# Minibinder variants against a putative integron gene cassette protein

The target was a bacterial putative integron gene cassette protein.

Target sequence: MGDNAMNKHSGSNFDDFLAEEGILEEVSAKALKRLLALQIADVMAETNLTKTSLAEKMKTSRSQLDRLLDPENTAVTLESLDNLARAVGKQLRIEFA

Starting binder sequence: SPSLEENYEIIARRAGVSVKEVRDLFERNGGSEEFAERLAQMFNAMSPETAKAMWEELMNKLQ

All structures and binding outcomes here were predicted, with no experiment behind them.

## Trial 1

The p.Phe35Ile and p.Glu56Arg variant was predicted to bind less tightly than the starting binder, which remained the reference. Neither could be placed reliably on the target, so contacts could not explain the effect of these changes in helices 3 and 4.

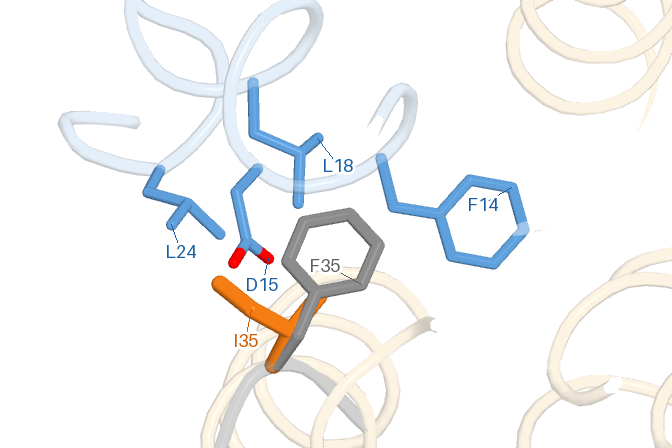
The p.Phe35Ile site, old binder overlaid on the new pose, with the old side chain gray, the new one orange, and target Phe14, Asp15, Leu18 and Leu24 blue. Dashes in these pictures mark polar contacts in a single prediction; the discussion ignores those that don't recur across predictions.

## Trial 2

For p.Phe26Leu, predicted binding was higher, and the variant became the reference. The binder now took a well-defined position on the target, although its Leu26, in helix 2, made no consistent contact there. The benefit may have been indirect, perhaps through packing among the binder's own helices.

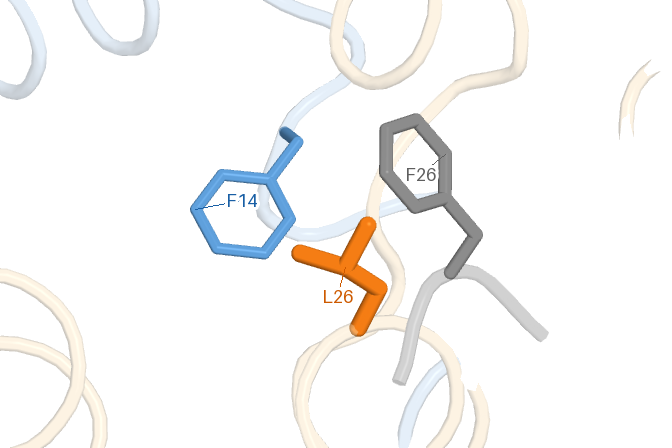
The p.Phe26Leu site with target Phe14.

## Trial 3

With p.Ser32Ala and p.Ala53Ser, predicted binding suffered badly, and no reliable pose remained. In the reference, binder loop residue Ser32 hydrogen-bonded to target Glu20 through both backbone and side chain, while Ala53 in helix 4 lay against target Ala31 and Arg34. Either removing the first hydroxyl or adding one at a packed site could have been responsible.

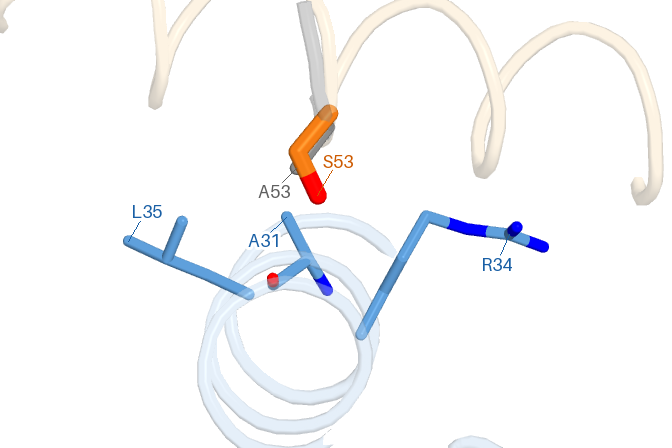
The p.Ala53Ser change, overlaid on the reference pose, with target Ala31, Arg34 and Leu35.

## Trial 4

For p.Arg38Lys with p.Leu39Asp, the computed result was a large loss of binding relative to the reference. Both original helix 3 residues had touched target Leu24, and binder Arg38 had formed a salt bridge with target Glu21. The variant's placement was uncertain. Lysine kept the positive charge with less reach, while aspartate probably suited the nonpolar patch poorly.

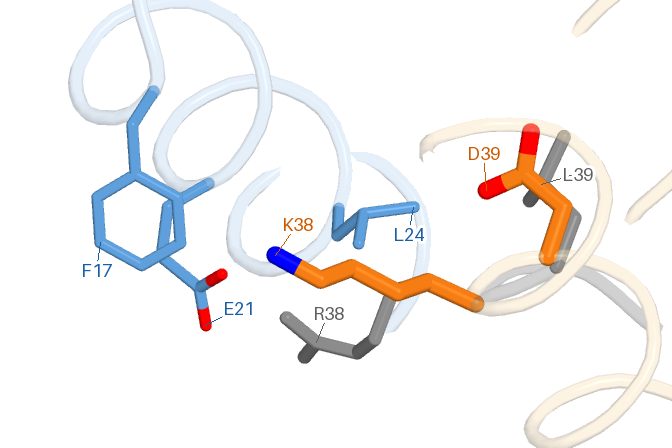
The p.Arg38Lys and p.Leu39Asp changes, overlaid on the reference pose, with target Phe17, Glu21 and Leu24.

## Trial 5

Under p.Asn29Leu and p.Phe35Val, modelled binding was severely impaired, leaving no dependable pose. Binder Asn29, in helix 2, had made no lasting target contact, whereas Phe35 had rested on target Glu20 and Leu24. Valine may have been too short to replace the ring, though it was not tested alone.

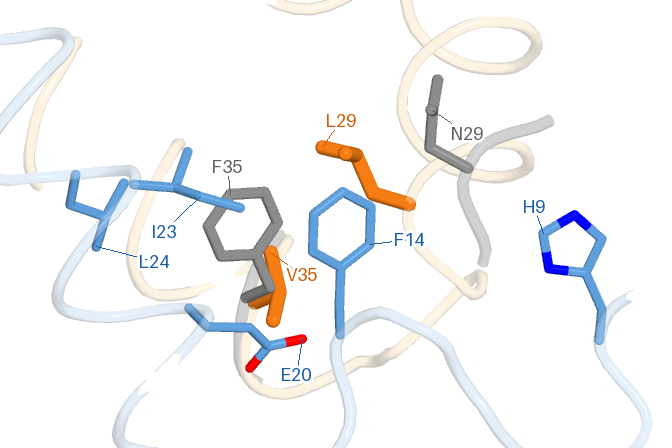
The p.Asn29Leu and p.Phe35Val changes, overlaid on the reference pose, with target His9, Phe14, Glu20, Ile23 and Leu24.

## Trial 6

With p.Arg28Val and p.Ala53Asp built in, the binder was predicted to be a far looser partner, with no clear placement. Its Arg28, in helix 2, had lacked a regular target partner. Aspartate at binder position 53 might have paired with target Arg34, but the cost of burying a charge beside target Ala31 plausibly outweighed that.

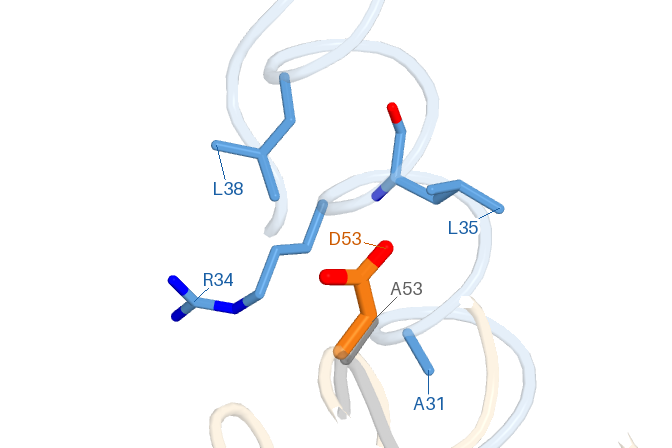
The p.Ala53Asp change, overlaid on the reference pose, with target Ala31, Arg34, Leu35 and Leu38.

## Trial 7

The p.Glu49Asp and p.Leu58His variant was predicted to bind far less tightly than the reference and could not be positioned reliably. In binder helix 4, Glu49 had only grazed target Leu35, while Leu58 had packed against target Val27. Putting polar histidine into that hydrophobic contact seemed the likelier cause.

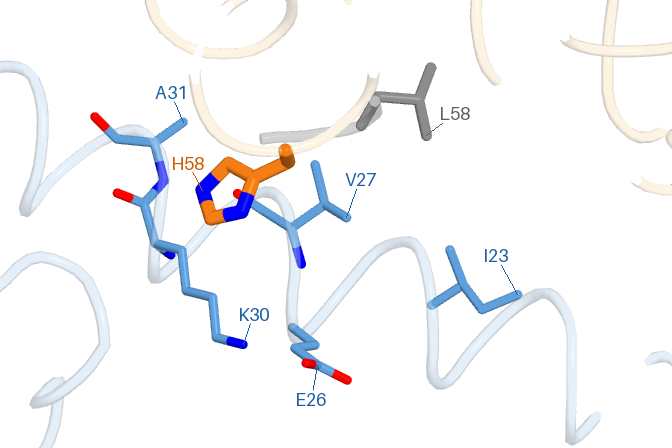
The p.Leu58His change, overlaid on the reference pose, with target Ile23, Glu26, Val27, Lys30 and Ala31.

## Trial 8

For p.Ala53Leu with p.Asn60Lys, predicted binding was much higher, and both changes entered the reference. Binder Leu53 kept alanine's contacts with target Ala31 and Arg34 and also reached Leu35 and Leu38. Binder Asn60 had brushed target Arg34, and lysine put a like charge near it.

The pose shifted, bringing binder Phe35, Ala45 and Glu57 against target Met6, Ala97 and Arg34, respectively. Fuller hydrophobic packing by leucine was a plausible explanation, although the two changes were not separated.

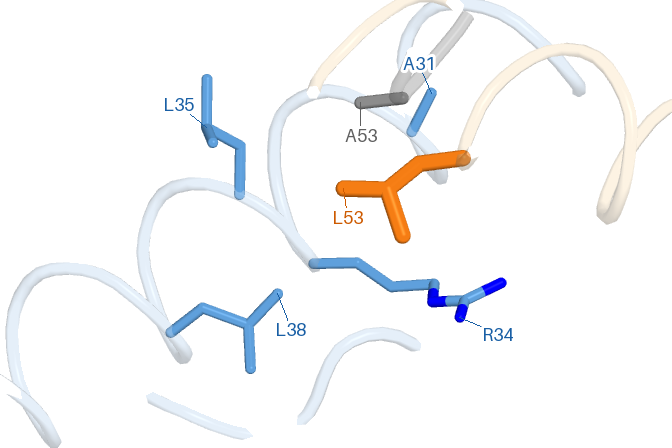
The p.Ala53Leu site with target Ala31, Arg34, Leu35 and Leu38.

## Trial 9

With p.Arg38Tyr and p.Leu62Tyr, predicted binding suffered heavily, and the pose became uncertain. Tyrosine could not reproduce the salt bridge from binder Arg38 to target Glu21. It may also have been too bulky or polar where binder Leu62, late in helix 4, had met target Met6 and Ile23.

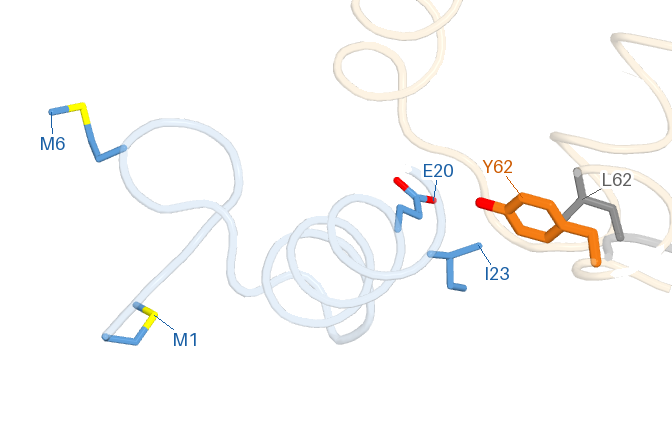
The p.Leu62Tyr site with target Met1, Met6, Glu20 and Ile23.

## Trial 10

For p.Arg28Tyr with p.Met42Gly, the computed result was a loss of binding relative to the reference. Binder position 28 merely traded a glancing contact with target Asn4 for one with Met6. In helix 3, glycine gave up the packing of binder Met42 on target Leu24 and may have loosened the helix. Binder Met46 gained target Ser28, but binder Phe35, Leu39 and Ala45 lost target Met6, Leu24 and Ala97, respectively.

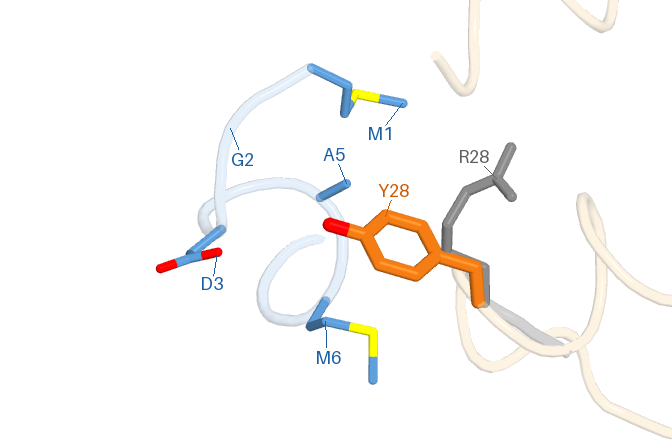
The p.Arg28Tyr site with target Met1, Gly2, Asp3, Ala5 and Met6.

## Trial 11

Under p.Leu53Trp and p.Gln63Ile, modelled binding was greatly impaired, and no trustworthy pose emerged. The binder's terminal Gln63 had made no stable target contact, so suspicion fell on position 53. Tryptophan may have been too large for the space leucine filled among target Ala31, Arg34, Leu35 and Leu38.

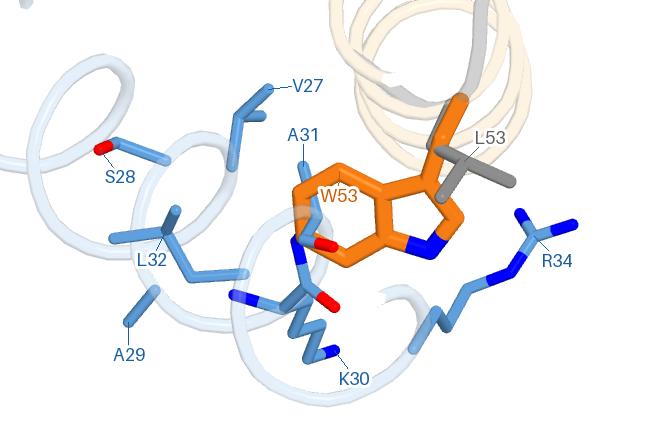
The p.Leu53Trp change, overlaid on the reference pose, with target Val27 through Leu32 and Arg34.

## Trial 12

With p.Gly31Trp and p.Leu53Glu introduced, the binder was predicted to be a much looser partner, lacking a settled position. Glutamate brought a charge to the largely nonpolar site of binder Leu53, a likely penalty. Tryptophan could also have strained the binder loop where Gly31 had lightly touched target Met6 and Glu20.

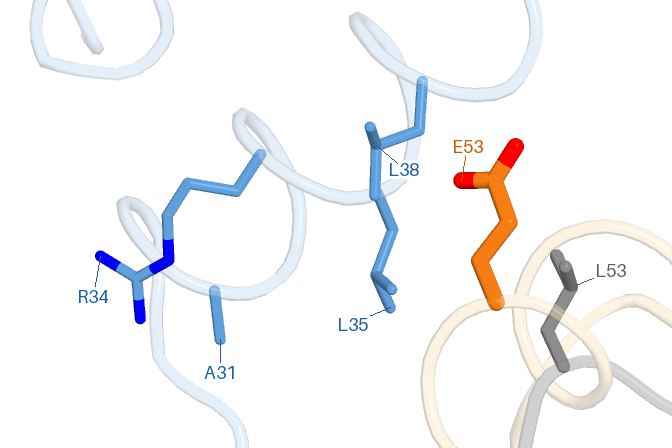
The p.Leu53Glu site with target Ala31, Arg34, Leu35 and Leu38.

## Trial 13

The p.Phe35Tyr variant was predicted to bind far less tightly than the reference. Binder Phe35 had contacted target Met6, Glu20, Ile23 and Leu24, whereas tyrosine kept only Glu20 and Leu24. The pose moved, binder Ser32 lost its hydrogen bonds to target Glu20, and binder Arg38 came away from target Leu24. Only a hydroxyl had been added, suggesting a snug site with little room for a polar ring tip.

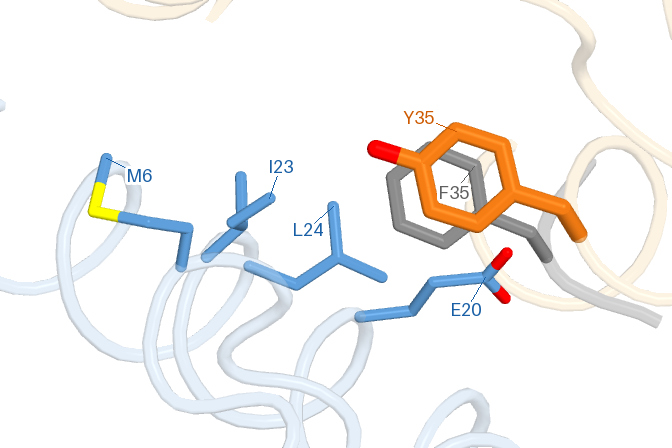
The p.Phe35Tyr site with target Met6, Glu20, Ile23 and Leu24.

## Trial 14

For p.Glu34Arg with p.Thr50Leu, predicted binding was higher, and both changes joined the reference. Binder Glu34, in helix 3, had held no consistent target contact, but arginine lay against target Phe17 and formed a salt bridge with Glu20. In helix 4, binder Thr50 had only skimmed target Ala31, Leu32 and Leu35, whereas leucine packed against them. Charge pairing, added hydrophobic contact or both could have produced the gain.

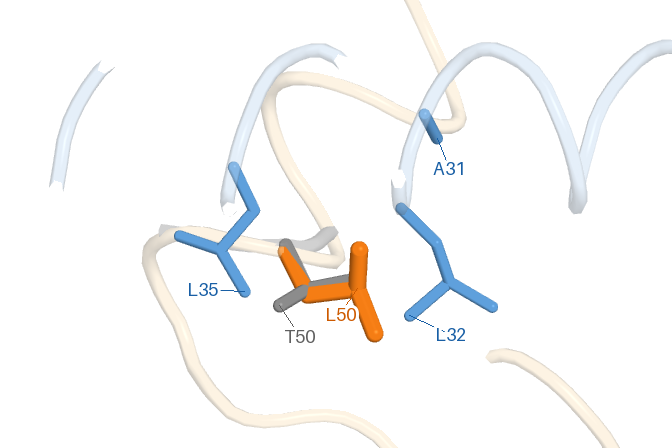
The p.Thr50Leu site with target Ala31, Leu32 and Leu35.

## Trial 15

With p.Glu57Val, predicted binding was essentially unaffected, and the reference kept glutamate. Valine preserved this helix 4 position's packing against target Val27, Lys30, Ala31 and Arg34. It removed both a salt bridge to target Arg34 and a like charge near target Glu72, effects that may have cancelled. Binder Ala45 and Leu53 also lost their respective contacts with target Ala97 and Ala31.

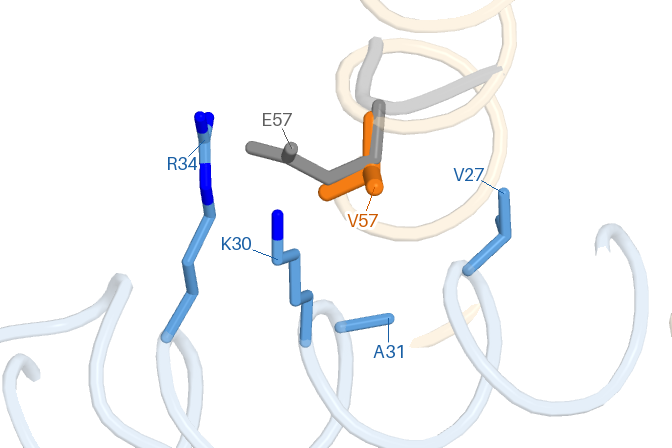
The p.Glu57Val site with target Val27, Lys30, Ala31 and Arg34.

## Trial 16

For p.Leu53Phe, computed binding was roughly at parity with the reference, which kept leucine. Phenylalanine covered the same target residues, Ala31, Arg34, Leu35 and Leu38, while binder Glu57 lost contact with target Ala31. The site apparently accepted the ring without benefiting from it.

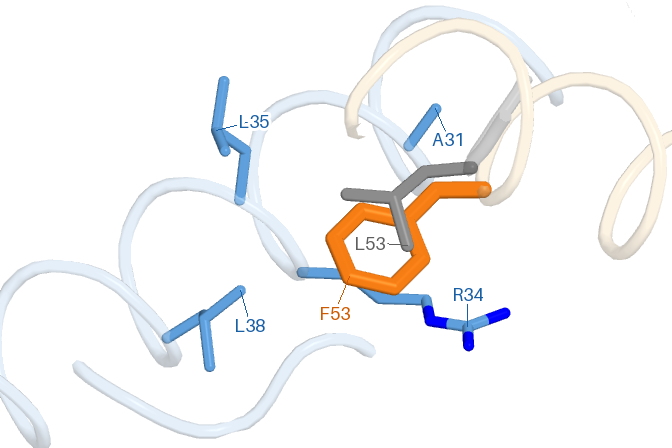
The p.Leu53Phe site with target Ala31, Arg34, Leu35 and Leu38.

## Best design and what the predictions favored

The best design came from trial 14 and was predicted to bind far better than the start. It carried p.Phe26Leu, p.Glu34Arg, p.Thr50Leu, p.Ala53Leu and p.Asn60Lys.

Final binder sequence: SPSLEENYEIIARRAGVSVKEVRDLLERNGGSERFAERLAQMFNAMSPELAKLMWEELMKKLQ

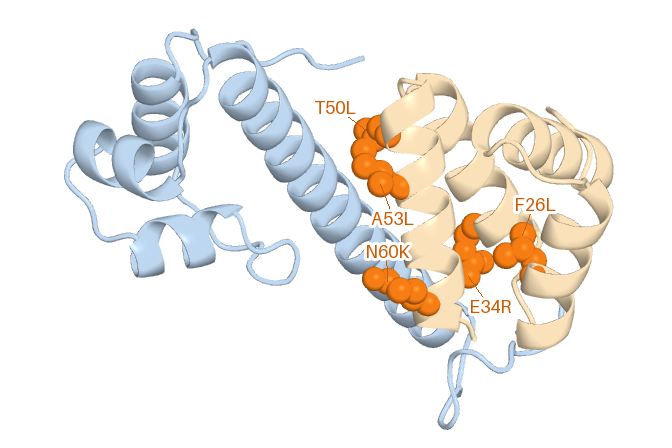
The final complex, target pale blue and binder pale orange, with side chains that differ from the start as orange spheres.

The predictions favored a hydrophobic face on binder helices 3 and 4. Binder Phe35, Leu39 and Met42 gathered around target Leu24, while binder Met54 and Leu58 covered target Val27, and binder Leu62 met target Met6 and Ile23. Binder Leu50 and either leucine or phenylalanine at 53 suited the target patch from Ala31 to Leu38. Leucine was also preferred at binder position 26, despite lacking a steady contact.

Around this face, the favored design answered target acids with polar and basic side chains: binder Ser32 and Arg34 at target Glu20, binder Arg38 at target Glu21, and binder Lys61 at target Glu26. Binder Glu56 and Glu57 paired with target Arg34, though the Glu57 bridge appeared dispensable.

The clearest thing to avoid was tyrosine at binder position 35. Less certainly, because the changes came in pairs, the predictions disfavored serine, acids or tryptophan at binder position 53, smaller residues at 35 or 42, polar groups at 39, 58 or 62, and replacement of Ser32 or Arg38.